# Tuning an antibody against ABC-three component system middle component 6

A lone asparagine sits among the hydrophobic side chains and threonines on one helix of *Brevibacillus* ABC-three component system middle component 6. That helix, with a loop and charged residues nearby, was the site for a computationally designed antibody Fv. All structures and outcomes here came from a prediction model, and real binding may differ.

Target sequence: MKLTPNKHFNVQKSLLVKTTFLINILVSEPYVKFDELYRRYIAKDSGNDFKSFILALDLLFVLGKIRYFKDNDTIGLIINETK

Starting antibody: VH: QVQLVQSGAEVKKPGSSVKVSCKASGYTFSDYLMHWVRQAPGQGLEWIGYIFPIFGVAEYNQKFKDKATITADESTNTAYMELSSLRSEDTAVYYCARLVAKSNYWGQGTLVTVSS VL: DIQMTQSPSTLSASVGDRVTITCSASSSVSNVHWYQQKPGKAPKLLIYTTSNLASGVPARFSGSGSGTEFTLTISSLQPDDFATYYCHQMGGSPPTFGQGTKVEVK

Computed backbone of the complex, before any changes:
Amino acid sequence: MKLTPNKHFNVQKSLLVKTTFLINILVSEPYVKFDELYRRYIAKDSGNDFKSFILALDLLFVLGKIRYFKDNDTIGLIINETK
Amino acid sequence: QVQLVQSGAEVKKPGSSVKVSCKASGYTFSDYLMHWVRQAPGQGLEWIGYIFPIFGVAEYNQKFKDKATITADESTNTAYMELSSLRSEDTAVYYCARLVAKSNYWGQGTLVTVSS
Amino acid sequence: DIQMTQSPSTLSASVGDRVTITCSASSSVSNVHWYQQKPGKAPKLLIYTTSNLASGVPARFSGSGSGTEFTLTISSLQPDDFATYYCHQMGGSPPTFGQGTKVEVK
């Protein structure tokens, strides 16, 4: 699904860059512990924080790109050839 | 079946620019990062950058930040990489690739030769 | 950037030999991927996520490692295995390749 901005809402470019970084990690590691993903996110840029991390994850959830596995507190990329 | 088909070889003069295309088929183009990797003659692989087409956001190896511009056209399922201010050191085969942990696909490569 | 340093850079071997290639990362990475490349061809994925064989890759290839040290092993080298091998990390930013290991006929 493609995000299209409209005159009432704009997606910050910096948030999209941060979200794309999370995708880069998740394509190489299908299941990553929540806190480990956050640790890498923080390490990438000193301006990265928990609030922006959650916003980036929420964007990926809304787009249907990630799934949370509560049994082991992990996040995984949804790879779906039927989508 | 997934395919990445790149534009043909280019011969360029120093100081000019080139735009290499990579047309994707067999998968949902917008859902995956597209990487660009180069290989100078007789040398190893060097990551240039990637783009996430759904966001239109590209990220670059710092070495190439002022050299390469990566874009994507979702309507044609095509990624592009433009190289500017070409120098002889930019002579290389340039690959596009969809790199996912358990599956990845590479274009056939595009030779860009920079000579006077 | 995370530097990936392969050892050796060139390896001379005979058919039947056990070949081991190492990849050292300048800082800890979660996983490494291994590629094979023959002249004039794009790289081919052999091992993903450190130890998993990619589709169609013969069982004589294996991968292992963690932290900063990773290995690719070919248990019994075959004629088709003379090629250049690259390790690759994607979890750090930027993604980086090792410099390559050329496996050539002794």

H: and L: mark heavy- and light-chain residues, numbered sequentially along each chain; unprefixed residues belong to the target. A script chose the replacements, and each variant was built on and compared with the baseline, the best design up to that point.

## H:p.Leu33Phe, H:p.Tyr50Asn and H:p.Phe52Tyr

Predicted binding was weaker, and the model could not place the antibody reliably. The original CDR-H1 and CDR-H2 side chains had together covered Thr20, Ile23 and Asn24. A bulkier residue 33 or a smaller residue 50 may have spoiled that fit.

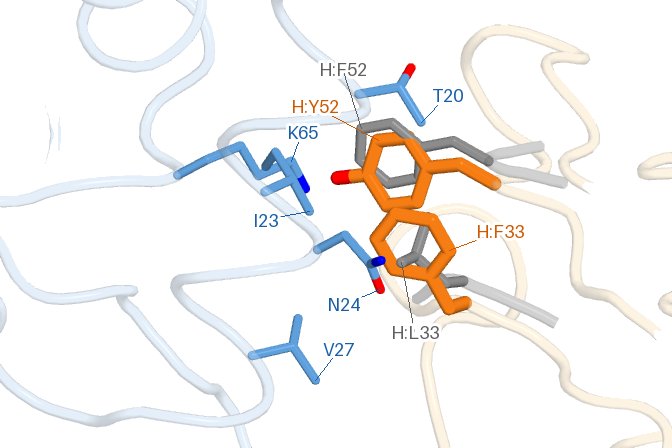
H:p.Leu33Phe and H:p.Phe52Tyr near Thr20, Ile23 and Asn24, with old side chains gray, new ones orange and target residues blue. In every panel, a dashed line is a polar contact in that particular model; the discussion ignores those that don't recur across predictions.

## H:p.Val100Tyr, H:p.Lys102Arg and L:p.Gly92Tyr

This variant came out ahead in the prediction and became the baseline. In CDR-H3, H:Val100 had only grazed Val27 and Ile79, whereas tyrosine rested against Val27 and Leu77. In CDR-L3, L:Tyr92 added packing on Arg40, which also gained a hydrogen bond from the L:Gly91 backbone. Residue H:102 made no lasting contact either way. The added packing plausibly helped, though neither ring was tested alone.

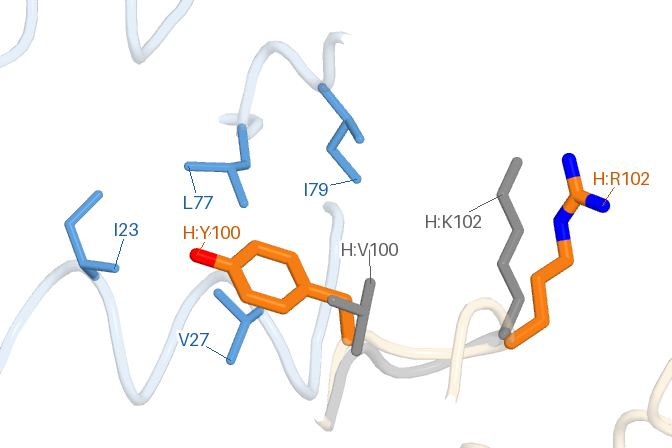
H:p.Val100Tyr and H:p.Lys102Arg, with Val27, Leu77 and Ile79.

## H:p.Phe55Thr and H:p.Tyr100Met

The pair gave a poorer predicted binder with an uncertain pose. H:Phe55 in CDR-H2 had nestled among Leu16, Thr19, Leu59 and Leu63, a largely hydrophobic patch that threonine was probably too small to cover. Methionine also removed the ring beside Val27.

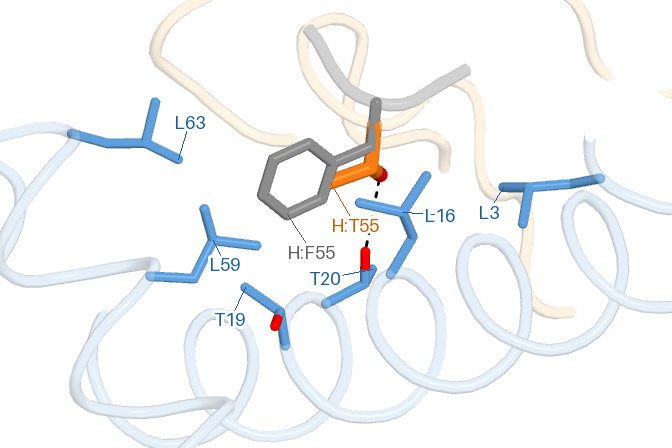
H:p.Phe55Thr beside Leu16, Thr19, Leu59 and Leu63.

## H:p.Phe55His

By the model, this variant was far less likely to bind, and no dependable pose emerged. Histidine kept a ring but offered polar nitrogens to the leucines, suggesting that the patch needed a nonpolar partner.

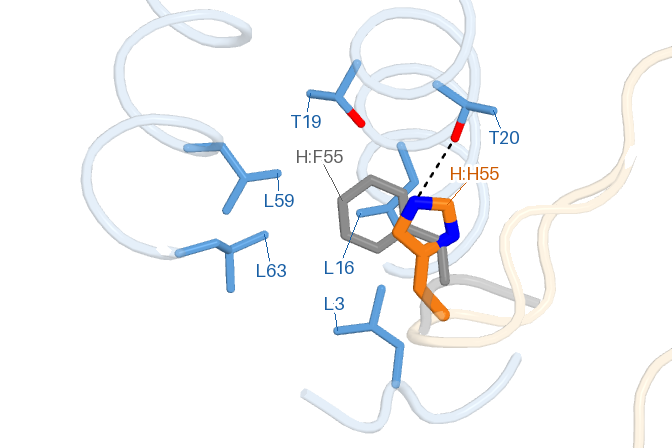
H:p.Phe55His beside Leu16, Leu59 and Leu63.

## H:p.Tyr100Glu

Predicted binding was stronger, so the glutamate was carried forward. It still packed on Val27 but no longer reached Leu77. Also gone were H:Tyr32's hydrogen bond to the Asn80 backbone and H:Arg98's salt bridge with Glu81. These contacts did not explain the gain.

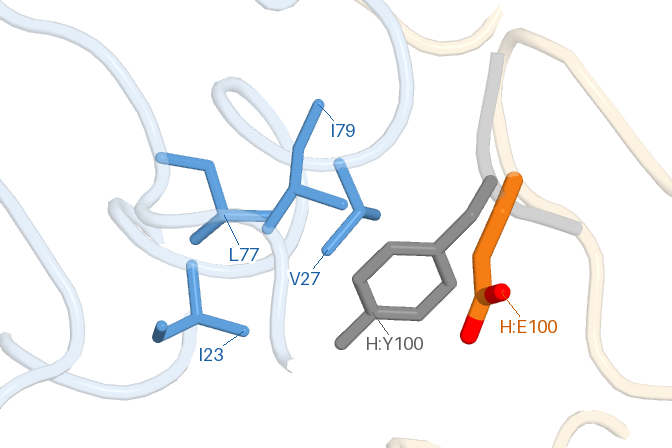
H:p.Tyr100Glu, with Val27, Leu77 and Ile79.

## H:p.Leu99Val, H:p.Ala101Ile and L:p.Met90Leu

These replacements came out behind in the prediction. Residue H:99 still only brushed Val27, and L:Leu90 preserved methionine's contacts with Asn24 and Ser28. H:Ile101 kept the backbone hydrogen bond to Val27 and the packing on Pro30, but leaned on Val27 and Glu29 instead of Ser28. H:Glu100 lost Val27, perhaps because the branched neighbours shifted the loop.

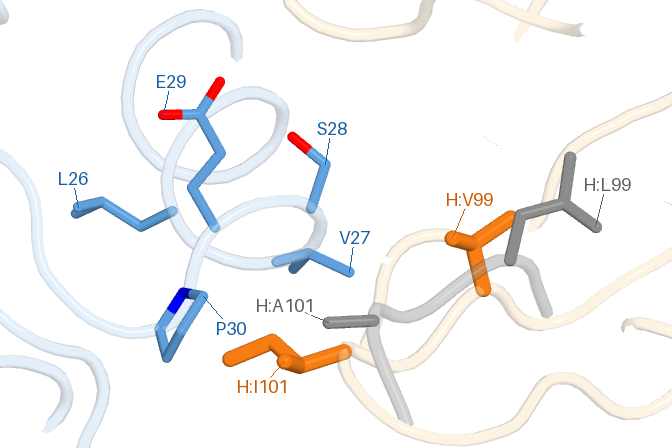
H:p.Ala101Ile and H:p.Leu99Val along Val27, Ser28, Glu29 and Pro30.

## H:p.Tyr50Gln, H:p.Val57Ile and L:p.Asn31His

The result was a much poorer predicted binder that the model could not position with confidence. H:Tyr50 had lain against Thr20 and Asn24, and H:Val57 against Leu16 and Val17, while L:Asn31 scarcely met Glu29. Losing the tyrosine's broad face was one possible cause.

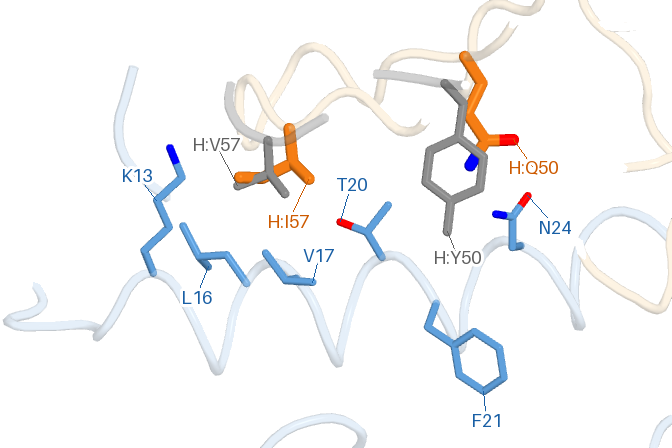
H:p.Val57Ile and H:p.Tyr50Gln near Leu16, Val17, Thr20 and Asn24.

## H:p.Phe55Tyr and H:p.Val57Leu

Predicted binding was far weaker, with no reliable pose. Both original residues had touched Leu16, and both grew. A hydroxyl among the leucines, or a longer side chain beside Val17, may have been hard to accommodate.

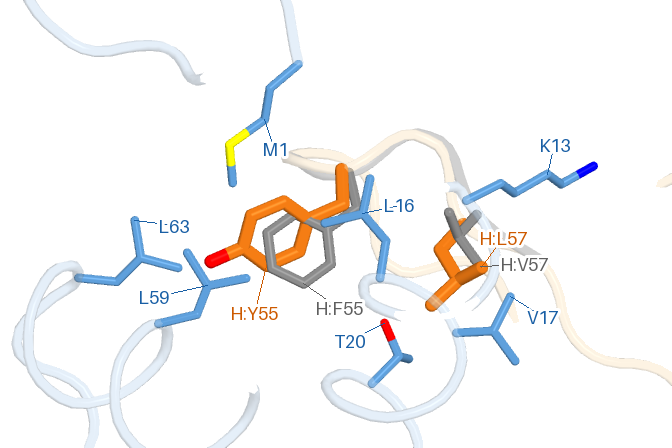
H:p.Phe55Tyr and H:p.Val57Leu overlaid on the earlier pose, near Leu16, Val17 and Leu63.

## H:p.Phe55Tyr and H:p.Ala101Asp

This pairing fell far behind in the prediction and left the pose unresolved. Besides adding the hydroxyl at H:55, it put a charge where alanine had fitted against Ser28 and Pro30, near acidic Glu29. Either could have been costly.

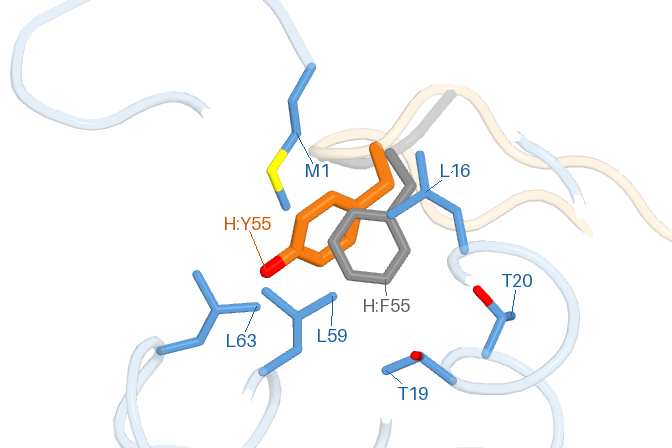
H:p.Phe55Tyr overlaid on the earlier pose, near Leu16, Leu59 and Leu63.

## H:p.Leu99Val, H:p.Glu100Asp and L:p.Tyr92Ile

The model rated this variant less likely to bind. Residue H:99 remained marginal, but the shorter H:Asp100 gave up Val27 and sat near the like charge of Glu81. L:Ile92 lost tyrosine's hold on Arg40. Repulsion and reduced packing may both have mattered.

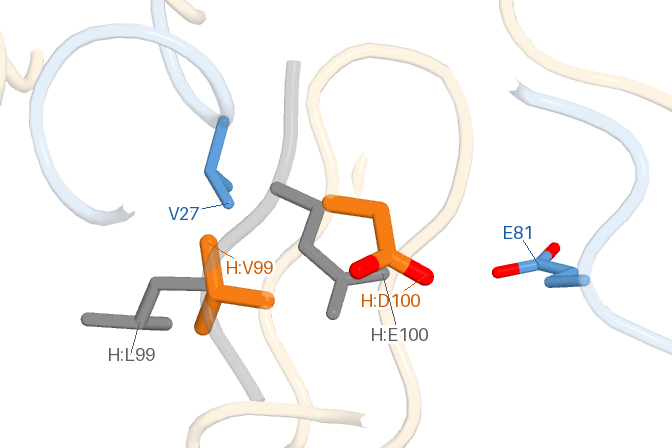
H:p.Glu100Asp and H:p.Leu99Val, with Val27 and Glu81.

## H:p.Tyr50Ser, L:p.Thr49Glu and L:p.Gly91Leu

Predicted binding weakened sharply, and no trustworthy pose remained. Serine removed the ring over Thr20 and Asn24. Glutamate replaced a CDR-L2 threonine that had skimmed Ser28, possibly bringing its charge near Glu29. Leucine added bulk where glycine's backbone had bonded to Arg40.

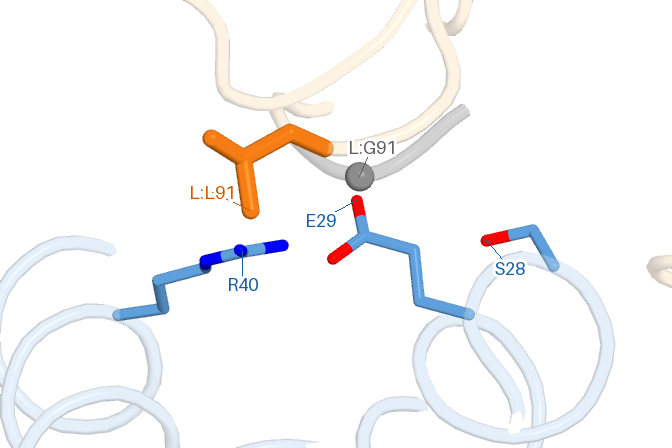
L:p.Gly91Leu overlaid on the earlier pose, with Ser28, Glu29 and Arg40.

## H:p.Leu33Ile and L:p.Gly91Ser

A much better predicted binder resulted and took over as the baseline. Isoleucine kept leucine's contacts with Ile23 and Asn24 and added Thr20. Serine both hydrogen-bonded to Arg40 and packed on it, where glycine had offered only a backbone bond.

Nearby, H:His35 gained a hydrogen bond to Asn24, H:Phe55 reached Ile23 and H:Val57 met Thr20, although L:Ser30 lost its bond to Glu29. Together, these small replacements seemed to seat the helix more snugly.

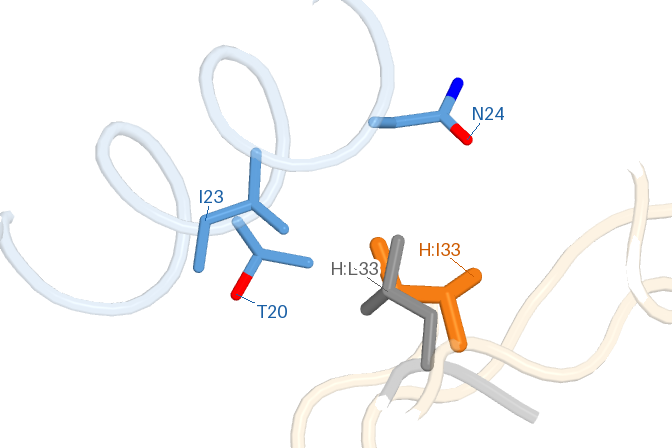
H:p.Leu33Ile against Thr20, Ile23 and Asn24.

## H:p.Tyr32His, H:p.Phe52Tyr and L:p.Thr49Gln

The trio came out ahead in the prediction and formed the new baseline. Residue H:32 had no stable contact before or after, and H:Tyr52 packed on Thr20 and Ile23 as phenylalanine had. Where threonine had skimmed Ser28 through Pro30, the longer L:Gln49 lay against Glu29 and hydrogen-bonded to the Tyr31 backbone.

H:Asp31 also regained its salt bridge with Lys65, while L:His33 picked up Ser28 and L:Met90 packed on Asn24. Glutamine's reach was a plausible contributor, but was never isolated.

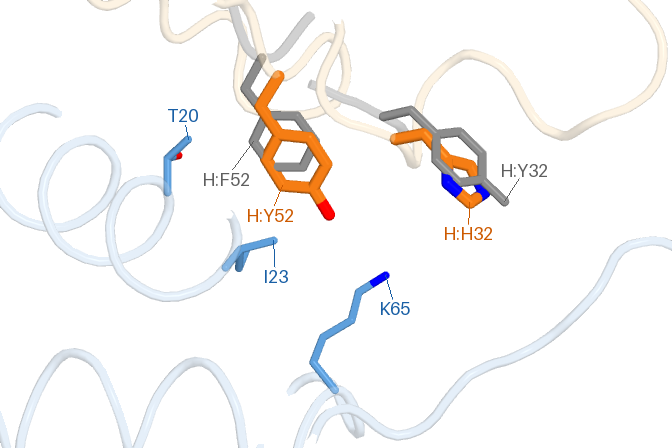
H:p.Phe52Tyr and H:p.Tyr32His, with Thr20, Ile23 and Lys65.

## H:p.Phe55His, H:p.Leu99Pro and L:p.His33Ile

This variant was much less likely to bind, by the model, and lacked a credible pose. Histidine at H:55 had already been costly alone. Proline could also have distorted the H:99 backbone, by now bonded to Ser28, and isoleucine replaced a ring resting on Ser28 and Glu29.

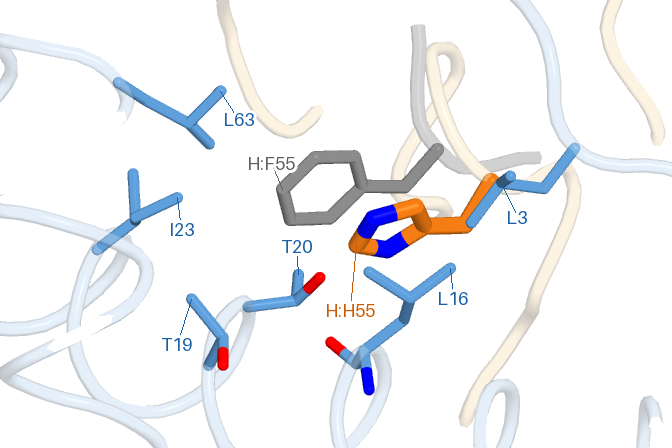
H:p.Phe55His overlaid on the earlier pose, near Leu16, Ile23 and Leu63.

## H:p.Phe55Tyr, H:p.Ala101Arg and L:p.Tyr92Val

The prediction put this combination far behind, without settling on a pose. It returned a hydroxyl to the leucine patch, placed a long, charged side chain in alanine's spot by Pro30, and removed the ring from Arg40 and Ala43. Their individual effects could not be separated.

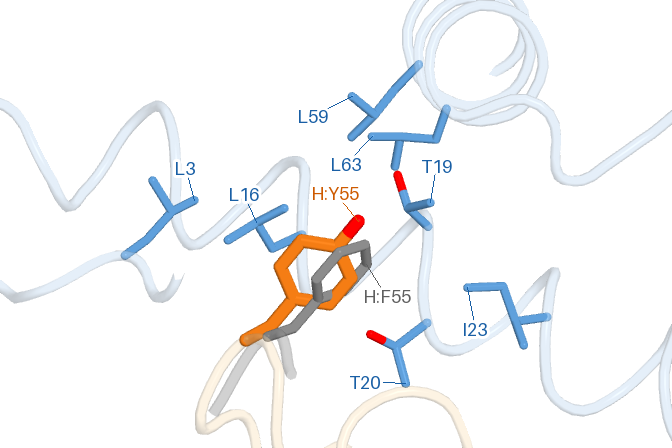
H:p.Phe55Tyr overlaid on the earlier pose, near Leu16, Ile23 and Leu63.

## H:p.Tyr52Ser, H:p.Arg102Lys and L:p.Ser30Thr

Predicted binding was much weaker. H:Ser52 kept Thr20 but lost Ile23, and H:Lys102 dropped arginine's faint touch on Pro30. L:Thr30 retained the hydrogen bond to Glu36 and added packing on Glu29. Elsewhere, H:Val57 left Thr20, and the bonds from H:Leu99 to Ser28 and L:Asn31 to Glu29 disappeared. Removing the ring may have loosened the wider interface.

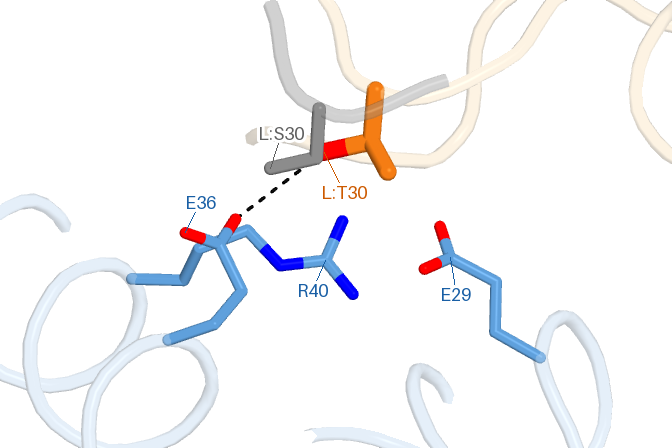
L:p.Ser30Thr, with Glu29, Glu36 and Arg40.

## H:p.Leu99Arg

This single replacement made a far poorer predicted binder with no convincing pose. Leucine had bonded to Ser28 through its backbone, which arginine could in principle also do, so the new side chain's length or charge was probably responsible.

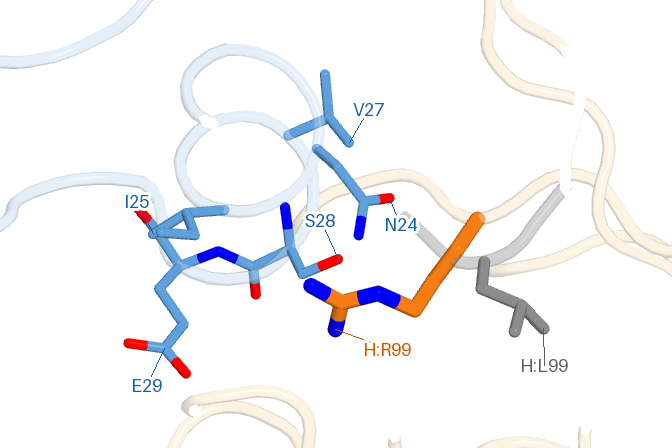
H:p.Leu99Arg overlaid on the earlier pose, near Asn24, Val27 and Ser28.

## H:p.Phe55Val, L:p.Ser30Glu and L:p.Gln49Tyr

The model judged binding far less likely and could not dock the variant confidently. Valine offered less surface to the leucine patch, glutamate risked repelling serine's former partner Glu36, and tyrosine removed the amide suited to bonding with the Tyr31 backbone.

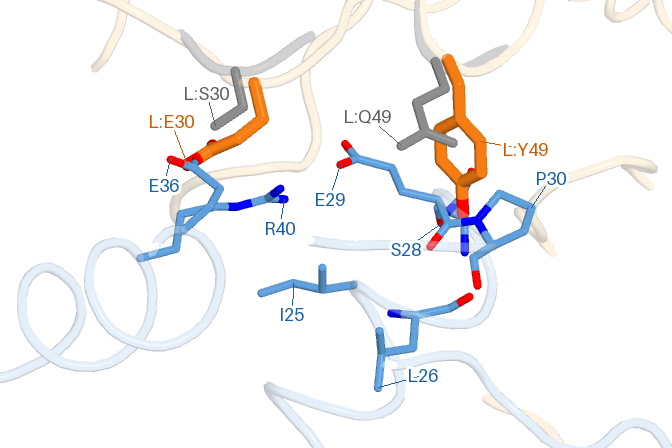
L:p.Gln49Tyr and L:p.Ser30Glu overlaid on the earlier pose, near Glu29, Pro30 and Glu36.

## The resulting design

The best design was the variant that introduced H:p.Tyr32His, H:p.Phe52Tyr and L:p.Thr49Gln. It inherited H:p.Leu33Ile, H:p.Val100Glu (by way of tyrosine), H:p.Lys102Arg, L:p.Gly91Ser and L:p.Gly92Tyr. Its predicted binding was far stronger than the starting antibody's, with a confidently modelled interface.

Its sequence: VH: QVQLVQSGAEVKKPGSSVKVSCKASGYTFSDHIMHWVRQAPGQGLEWIGYIYPIFGVAEYNQKFKDKATITADESTNTAYMELSSLRSEDTAVYYCARLEARSNYWGQGTLVTVSS VL: DIQMTQSPSTLSASVGDRVTITCSASSSVSNVHWYQQKPGKAPKLLIYQTSNLASGVPARFSGSGSGTEFTLTISSLQPDDFATYYCHQMSYSPPTFGQGTKVEVK

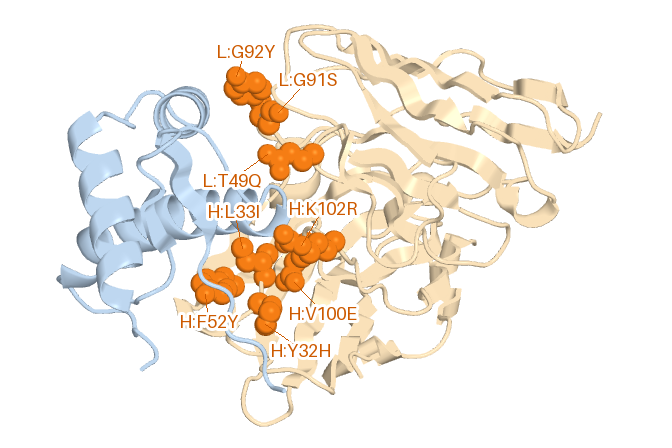
The whole complex, with the target pale blue, the antibody pale orange and side chains that differ from the start as orange spheres.

## What this target wanted

The predictions favored close, largely nonpolar coverage of the helix from Leu16 to Val27: phenylalanine at H:55, aromatic rings at H:50 and H:52, and compact branched residues in H:Ile33 and H:Val57. H:His35 supplied a polar partner for Asn24. In CDR-H3, they favored leucine at H:99 and alanine at H:101, bonded through their backbones to Ser28 and Val27, with glutamate between them.

Around the rim, the favored design paired L:Gln49 with Glu29 and the Tyr31 backbone, L:Ser30 with Glu36, and a small L:Ser91 and aromatic L:Tyr92 with Arg40. H:Asp31 and H:Glu59 answered the charges of Lys65 and Lys44.

The clearest things to avoid were histidine at H:55 and arginine at H:99, each tested alone. Evidence from combined replacements also argued against other changes to H:Phe55, removing the rings at H:50, H:52 or L:92, enlarging H:Ala101, and bringing acidic groups too close to the target's glutamates.